# A minibinder against an ECF-family sigma subunit

## The starting interface

The starting design was a 63-residue minibinder that set its β-strands against a largely helical surface of its target, an ECF-family RNA polymerase sigma subunit from Marinilabiliaceae. Nothing was tested at the bench: all structures and effects on binding were computed.

Target sequence: MNDDLLIKGLKERREQAFTTLLARFRPRVVNTCFGFVRNEQDAEEVAQDVFLEVYQSIDKFNGQVPIHVWLYRLSMQKSIDFIRTKTRKKRWSGFKNFFIDNENTWQLPTDSDASSNMEQKELSELLATVISRLPERQQKAFILSRNEGLSNAEIGTILNTSESAVESLITRANKRLRELLYNYYHNRS

Starting binder sequence: MSEELLRYANGPEPPEELIRRVREKAERTGLRFDFYYVGEDEDGNEIWIVEDENGKAFKARVR

A model of the two together, with the target as the first chain:
Amino acid sequence: MNDDLLIKGLKERREQAFTTLLARFRPRVVNTCFGFVRNEQDAEEVAQDVFLEVYQSIDKFNGQVPIHVWLYRLSMQKSIDFIRTKTRKKRWSGFKNFFIDNENTWQLPTDSDASSNMEQKELSELLATVISRLPERQQKAFILSRNEGLSNAEIGTILNTSESAVESLITRANKRLRELLYNYYHNRS
Amino acid sequence: MSEELLRYANGPEPPEELIRRVREKAERTGLRFDFYYVGEDEDGNEIWIVEDENGKAFKARVR
Repeated sequence: MNDDLLIKGLKERREQAFTTLLARFRPRVVNTCFGFVRNEQDAEEVAQDVFLEVYQSIDKFNGQVPIHVWLYRLSMQKSIDFIRTKTRKKRWSGFKNFFIDNENTWQLPTDSDASSNMEQKELSELLATVISRLPERQQKAFILSRNEGLSNAEIGTILNTSESAVESLITRANKRLRELLYNYYHNRS
Repeated sequence: MSEELLRYANGPEPPEELIRRVREKAERTGLRFDFYYVGEDEDGNEIWIVEDENGKAFKARVR
């Protein structure tokens, strides 16, 4: 089913069109959401909200961009809203505590270590929180580049901007992220 | 080729010893890894977070 037929079926609320949409795009949408929220359960929850929004808003979709670009945009916006709401009241006084243990200098954890899995989850959530503090366009460019492996040209299409603007967004994201991590660890503002 | 597997997510180049150990895992698994410099502890050791493309993150302390 090509995109034009898919969009028509979605606007007509045909069950087969929604089944096709999910089969084609759900894995990519979940993966995009995961890049922002860095938690599998949260990514599934946000992805469900993305497809609900498609169902509710398909009549307003005008086809000026491919449907996959629209799905990337929905995925990013809902993911950013989710993680910022989740971390709005998070206190940073405990940031340094993740790094107090001086006994294990070079450990890459194994998958069979349950305590290592809990530490991995906490570090991933910390990264998601810190990255969520980037300016929104910088965060989008960073995640699409690093977690999705998209080229700057592809990111430019999604963000509706030039390839050179994407390169600038990523450079600024890297610099801002370095400042955030350093300041939070060293208790500076 | 193999440099695409390791990314310096927030600017500085990681110490060679950290790069070597993560590269060995990256080559064995085919996963991409990002390096996040965090800061320095009271003894001057560098503090890093290393994250694979599946979101599994580890801390590293480098002298």

Binder Tyr36 sat in a hydrophobic pocket formed by target Leu127, Phe142, Leu177 and Leu181, while binder Val38, Ile47 and Ile49 gathered around target Phe99. Salt bridges joined binder Glu51 to target Arg38 and binder Lys59 to target Glu119. The binder's first helix lay along the target loop from Trp106 to Pro109. Each new design was made from the current lead, the best design up to that point, and compared with it.

## The strands facing target Phe99 and Arg38

V38P + E40K had a strongly negative predicted effect. In the second strand, binder Val38 had rested against target Phe99 and Tyr185, whereas Glu40 had only grazed target Tyr185 and His186. The new design could not be placed reliably on the target. Proline lacks a backbone amide hydrogen and may have distorted the strand, although the charge reversal could also have contributed.

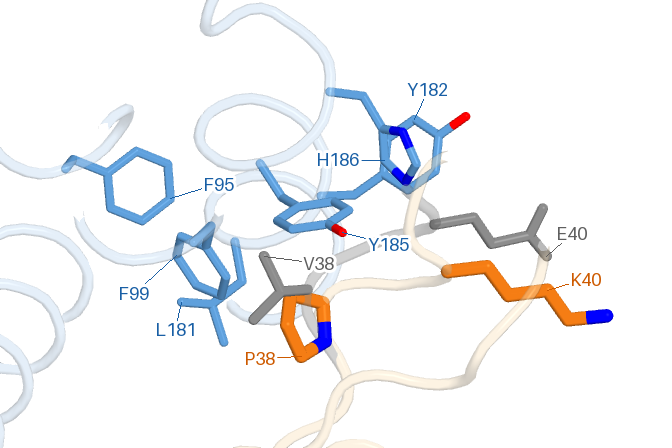
V38P + E40K near target Phe99, Tyr185 and His186, with old side chains in gray, new ones in orange and target residues in blue. Each close-up shows one of several predicted models, with close polar atoms joined by dashes; the discussion ignores those that don't recur across predictions.

For E51K + A57N, the predicted effect was large and negative. Binder Glu51, in the third strand, had paired with target Arg38 and touched Leu127, and binder Ala57, in the fourth, had met target Leu123. No dependable binding mode emerged. Lysine would bring a positive charge up to the arginine, and asparagine a polar group up to a leucine, so either could have been responsible.

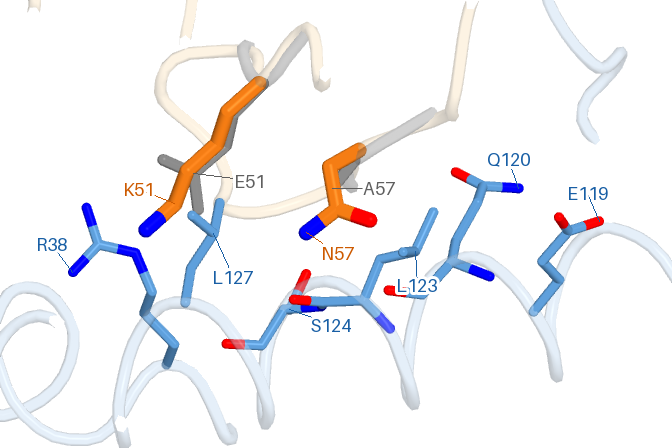
E51K + A57N laid onto the earlier design's pose, beside target Arg38, Leu123 and Leu127.

R21K + E51Q gave a negative predicted effect. In the helix, binder Lys21 still touched target Trp106 but lacked the arginine's hydrogen bond to its backbone. Binder Gln51 remained against target Leu127 and hydrogen-bonded to Arg38 and Ser124, but the salt bridge was gone. Neutral hydrogen bonds may have been a poor exchange for a charge pair, though the loss at the helix could not be separated from it.

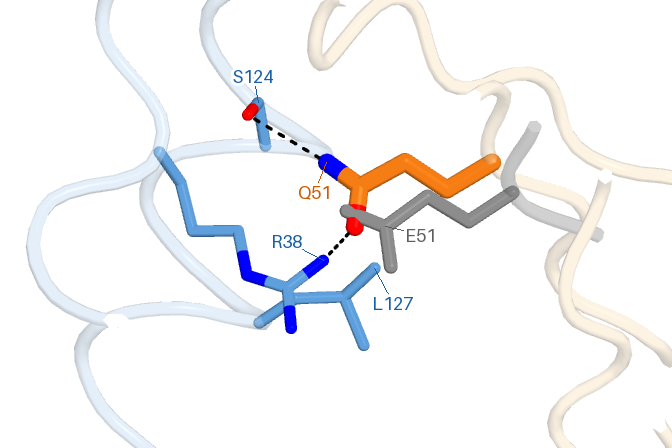
E51Q among target Arg38, Ser124 and Leu127.

With R32A + E51R, the predicted effect was sharply negative. Binder Arg32, in a loop, had made no lasting contact with the target, while the other substitution replaced the acidic partner of target Arg38 with another arginine. The modelled complex was too uncertain to show new contacts, but repulsion between like charges was a plausible cause.

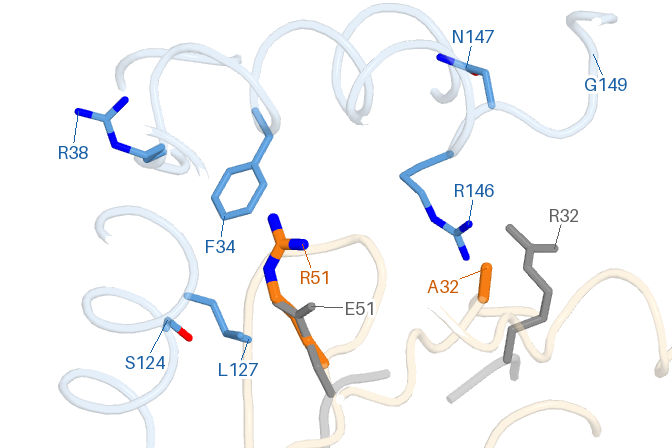
R32A + E51R with target Arg38, Leu127, Arg146 and Asn147.

E40D + E51K produced a large negative predicted effect. Aspartate preserved the charge of binder Glu40 at the fringe of the interface, whereas lysine reversed the charge facing target Arg38, and the binder had no convincing placement. Because the accompanying substitution was conservative, this design added weight to the inference that position 51 needed its acid.

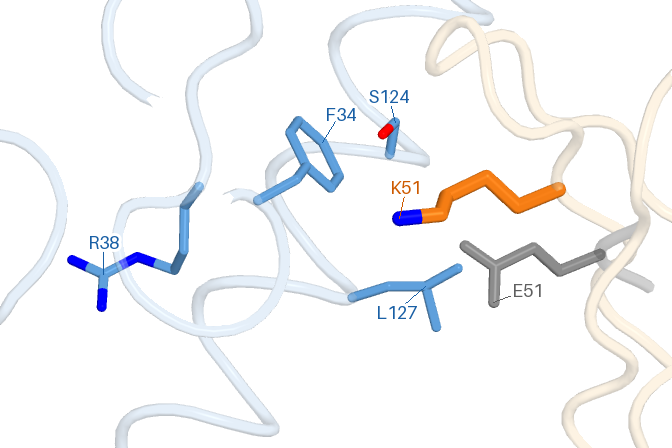
E51K beside target Phe34, Arg38, Ser124 and Leu127.

## The hydrophobic pocket and the adjoining loop

The predicted effect of R32P + Y36F was negative, leaving the starting design as the current lead. Binder Phe36 kept target Leu127 and Leu181 but no longer reached Phe142 or Leu177, and new contacts from binder Ala9 to target Arg146 and binder Lys59 to target Phe98 did not compensate. Without the hydroxyl, the ring may have underfilled the pocket. Binder Pro32, like the arginine, had no stable target partner, but could have altered its loop.

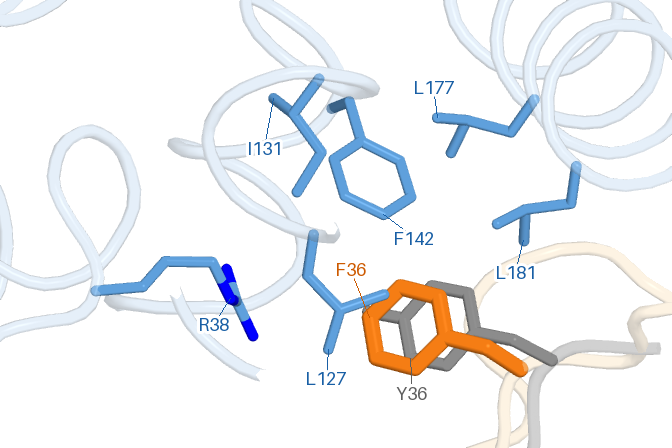
Y36F among target Leu127, Ile131, Phe142, Leu177 and Leu181.

P12V + I19L had a positive predicted effect, and this design became the current lead. Binder Val12 lay against target Arg178, as the proline had, and helix position 19 made no persistent target contact before or after. Elsewhere, binder Lys59 gained target Phe98 and binder Tyr36 lost target Leu177. These small shifts did not explain the improvement.

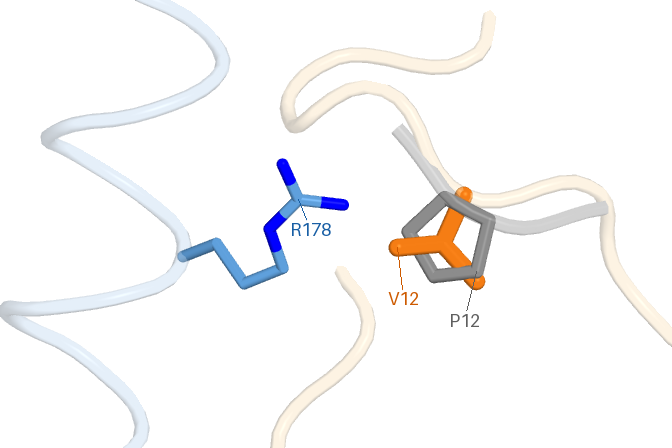
P12V next to target Arg178.

For R32L + Y36I + A60S, the predicted effect was strongly negative. Binder Tyr36 had contacted target Leu127, Phe142 and Leu181, while binder Arg32 had merely brushed target Arg146 and Asn147, and binder Ala60 target Thr105. No trustworthy complex was obtained. The shorter, β-branched isoleucine probably could not span the pocket as a ring did, though the other substitutions were not ruled out.

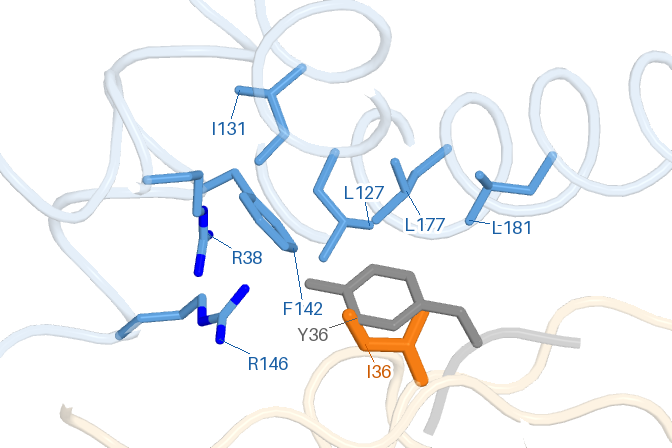
Y36I surrounded by target Leu127, Phe142, Leu177 and Leu181.

## Along the target loop from Trp106 to Pro109

N10E + K25R yielded a negative predicted effect. In the current lead, binder loop residue Asn10 lay against target Leu177 and Arg178, and glutamate held neither, despite a charge complementary to the arginine. Binder Ala9 shifted from target Phe142 to Asn174, and binder Tyr36 regained target Leu177. Since binder Arg25 retained the lysine's contact with target Leu108, disturbance of the binder loop seemed the likelier cause.

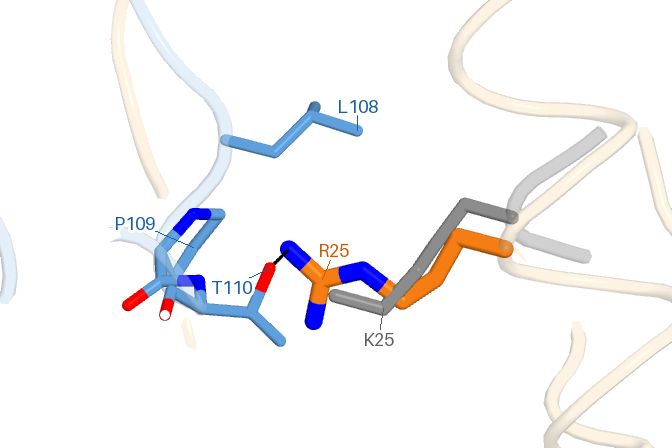
K25R alongside target Leu108, Pro109 and Thr110.

The predicted effect of R7Q + I47V + F58V was roughly neutral, and the design was not carried forward. The smaller valines preserved their predecessors' contacts, binder Val47 with target Phe99 and Tyr185, and binder Val58 with target Leu108 and Pro109. In the first strand, Gln7 removed a like charge near target Arg146 but also gave up most of that contact, while binder Arg32 gained a hydrogen bond to the Arg146 backbone. The positions may have been tolerant, or their effects may have cancelled.

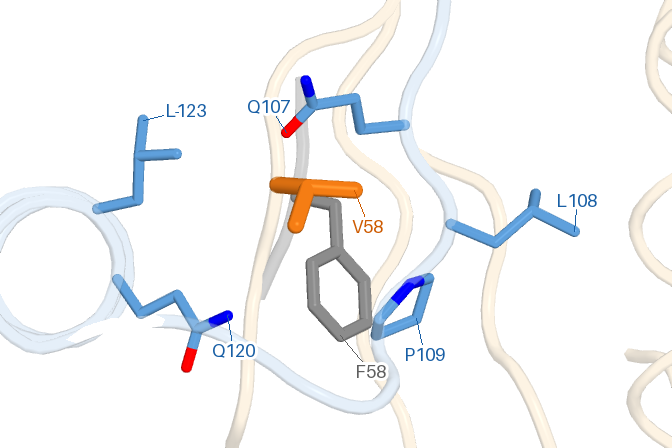
F58V near target Leu108, Pro109, Gln120 and Leu123.

With L18Y + I47V, the predicted effect was positive, and both substitutions passed into the current lead. Binder Leu18 had lacked a consistent contact in the preceding lead, whereas the larger tyrosine reached from the helix to target Trp106. Binder Val47 kept target Phe99 and Tyr185. Binder Arg7 also gained contact and a backbone hydrogen bond with target Phe142, and binder Arg61 formed a salt bridge with target Asp101. The aromatic pairing was a reasonable explanation, but L18Y was never tested alone.

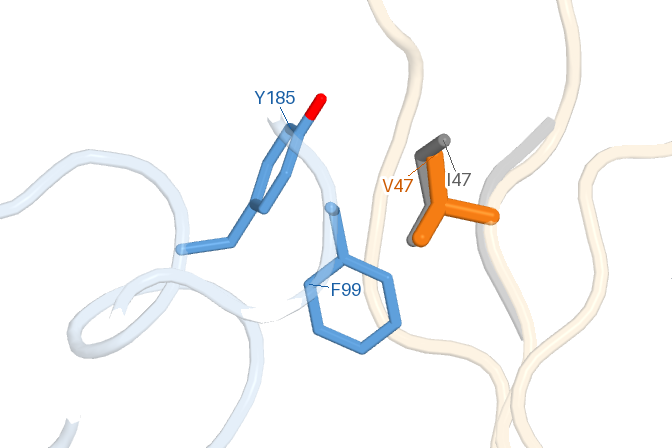
I47V with target Phe99 and Tyr185.

## The pocket and the surfaces around it

N10T + Y36W + V47I gave a positive predicted effect and became the current lead. Binder Trp36 retained target Leu127, Phe142 and Leu181 and added Ile131 and Leu177, suggesting that the larger indole filled the pocket more completely. The restored binder Ile47 touched target Trp106 as well as Phe99 and Tyr185, and binder Thr10 kept the asparagine's contacts. Binder Ala9 gained a backbone hydrogen bond to target Asn174, while binder Arg7 lost its interactions with target Phe142 and a hydrogen bond to Ser145. The gain could not be assigned to any single substitution.

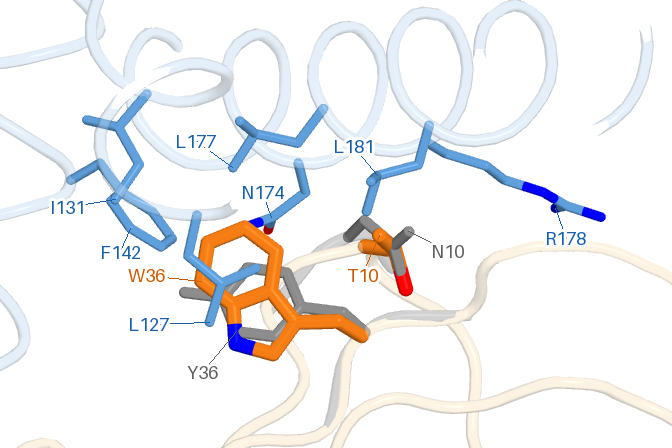
N10T + Y36W among target Leu127, Ile131, Phe142, Leu177, Arg178 and Leu181.

Y8F + E51Y + A57L had a large negative predicted effect. Binder Tyr8 had only skimmed target Arg146 and Asn174, but binder Glu51 had supplied the salt bridge to target Arg38, and binder Ala57 had fitted against target Leu123. The new design's position on the target was unresolved. Loss of the charge pair again fitted the outcome, possibly compounded by crowding from the bulkier tyrosine and leucine.

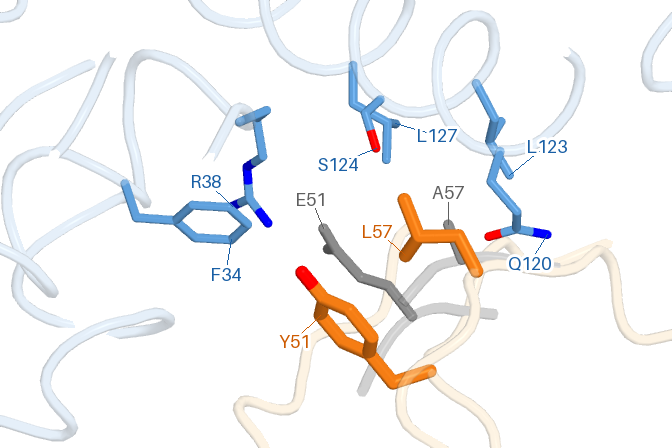
E51Y + A57L facing target Arg38, Leu123, Ser124 and Leu127.

For A9V + G11L, the predicted effect was heavily negative. Binder Ala9 had touched target Phe142 and hydrogen-bonded through its backbone to Asn174, which binder Gly11 lightly contacted. The complex could no longer be modelled with confidence. Larger side chains may not have fitted here, or the loop may have depended on backbone angles that favor glycine.

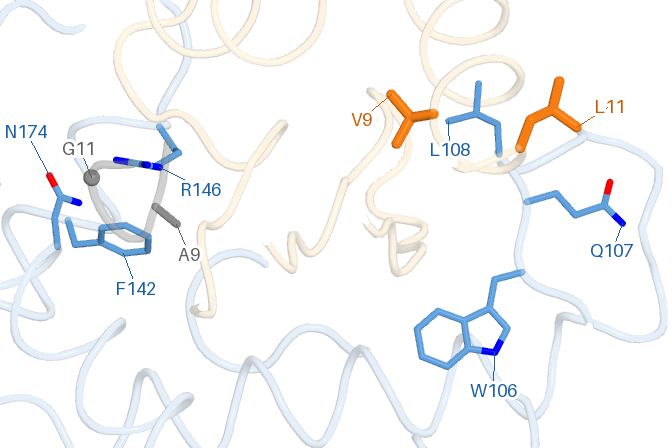
A9V + G11L laid onto the earlier design's pose, near target Phe142, Arg146 and Asn174.

A9N + D34A + R61H carried a negative predicted effect and was set aside. Binder Asn9 still met target Phe142, but Ala34, in the second strand, forfeited the aspartate's salt bridge with target Arg146. Binder His61 contacted target Glu103 where the arginine had contacted Trp106, and binder Glu51 lost touch with target Leu127. The missing charge pair was one plausible cause among several.

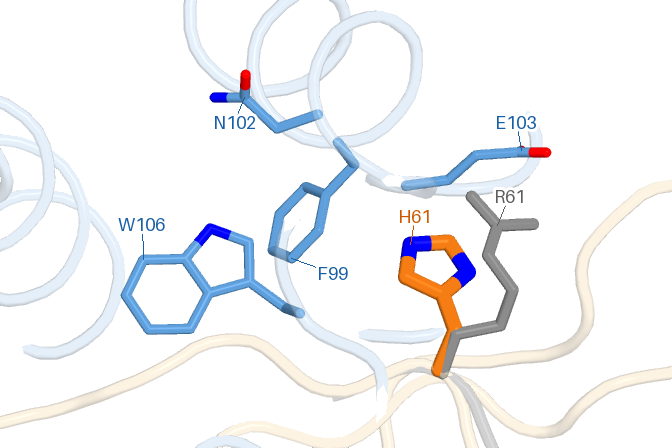
R61H near target Phe99, Asn102, Glu103 and Trp106.

## The interface as a whole

The best design was the one produced by N10T + Y36W + V47I. With Ile47 restored, it differed from the start by N10T + P12V + L18Y + I19L + Y36W. Its predicted binding was far better than that of the starting design, and its interface was modelled with confidence.

Final binder sequence: MSEELLRYATGVEPPEEYLRRVREKAERTGLRFDFWYVGEDEDGNEIWIVEDENGKAFKARVR

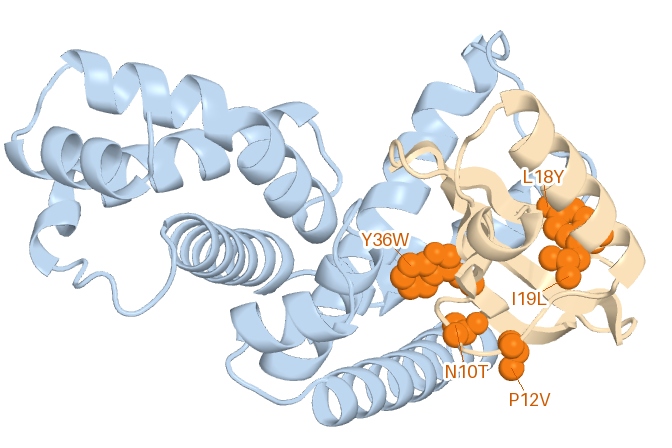
The final complex, with the target in pale blue, the binder in pale orange and side chains that differ from the start as orange spheres.

The predictions favored a hydrophobic strand surface flanked by complementary charges, although substitutions always came in groups and each positional preference remained an inference. Binder position 36 was best served by a large aromatic residue, with tryptophan reaching across the target pocket from Leu127 to Leu177. Aliphatic side chains at binder positions 38, 47 and 49 covered target Phe99, and either valine or isoleucine served at 47. Around this core, binder Glu51, Asp34 and Lys59 paired with target Arg38, Arg146 and Glu119, respectively.

The favored designs also kept binder Ala9, Gly11 and Ala57 small, and the best placed the compact Thr10 and Val12 against target Arg178. The predictions argued against proline at binder position 38, a smaller side chain at 36, glutamate at 10 and added bulk at 9 and 11. Most consistently, they disfavored replacing binder Glu51: every design without that acid opposite target Arg38 was predicted to bind less well.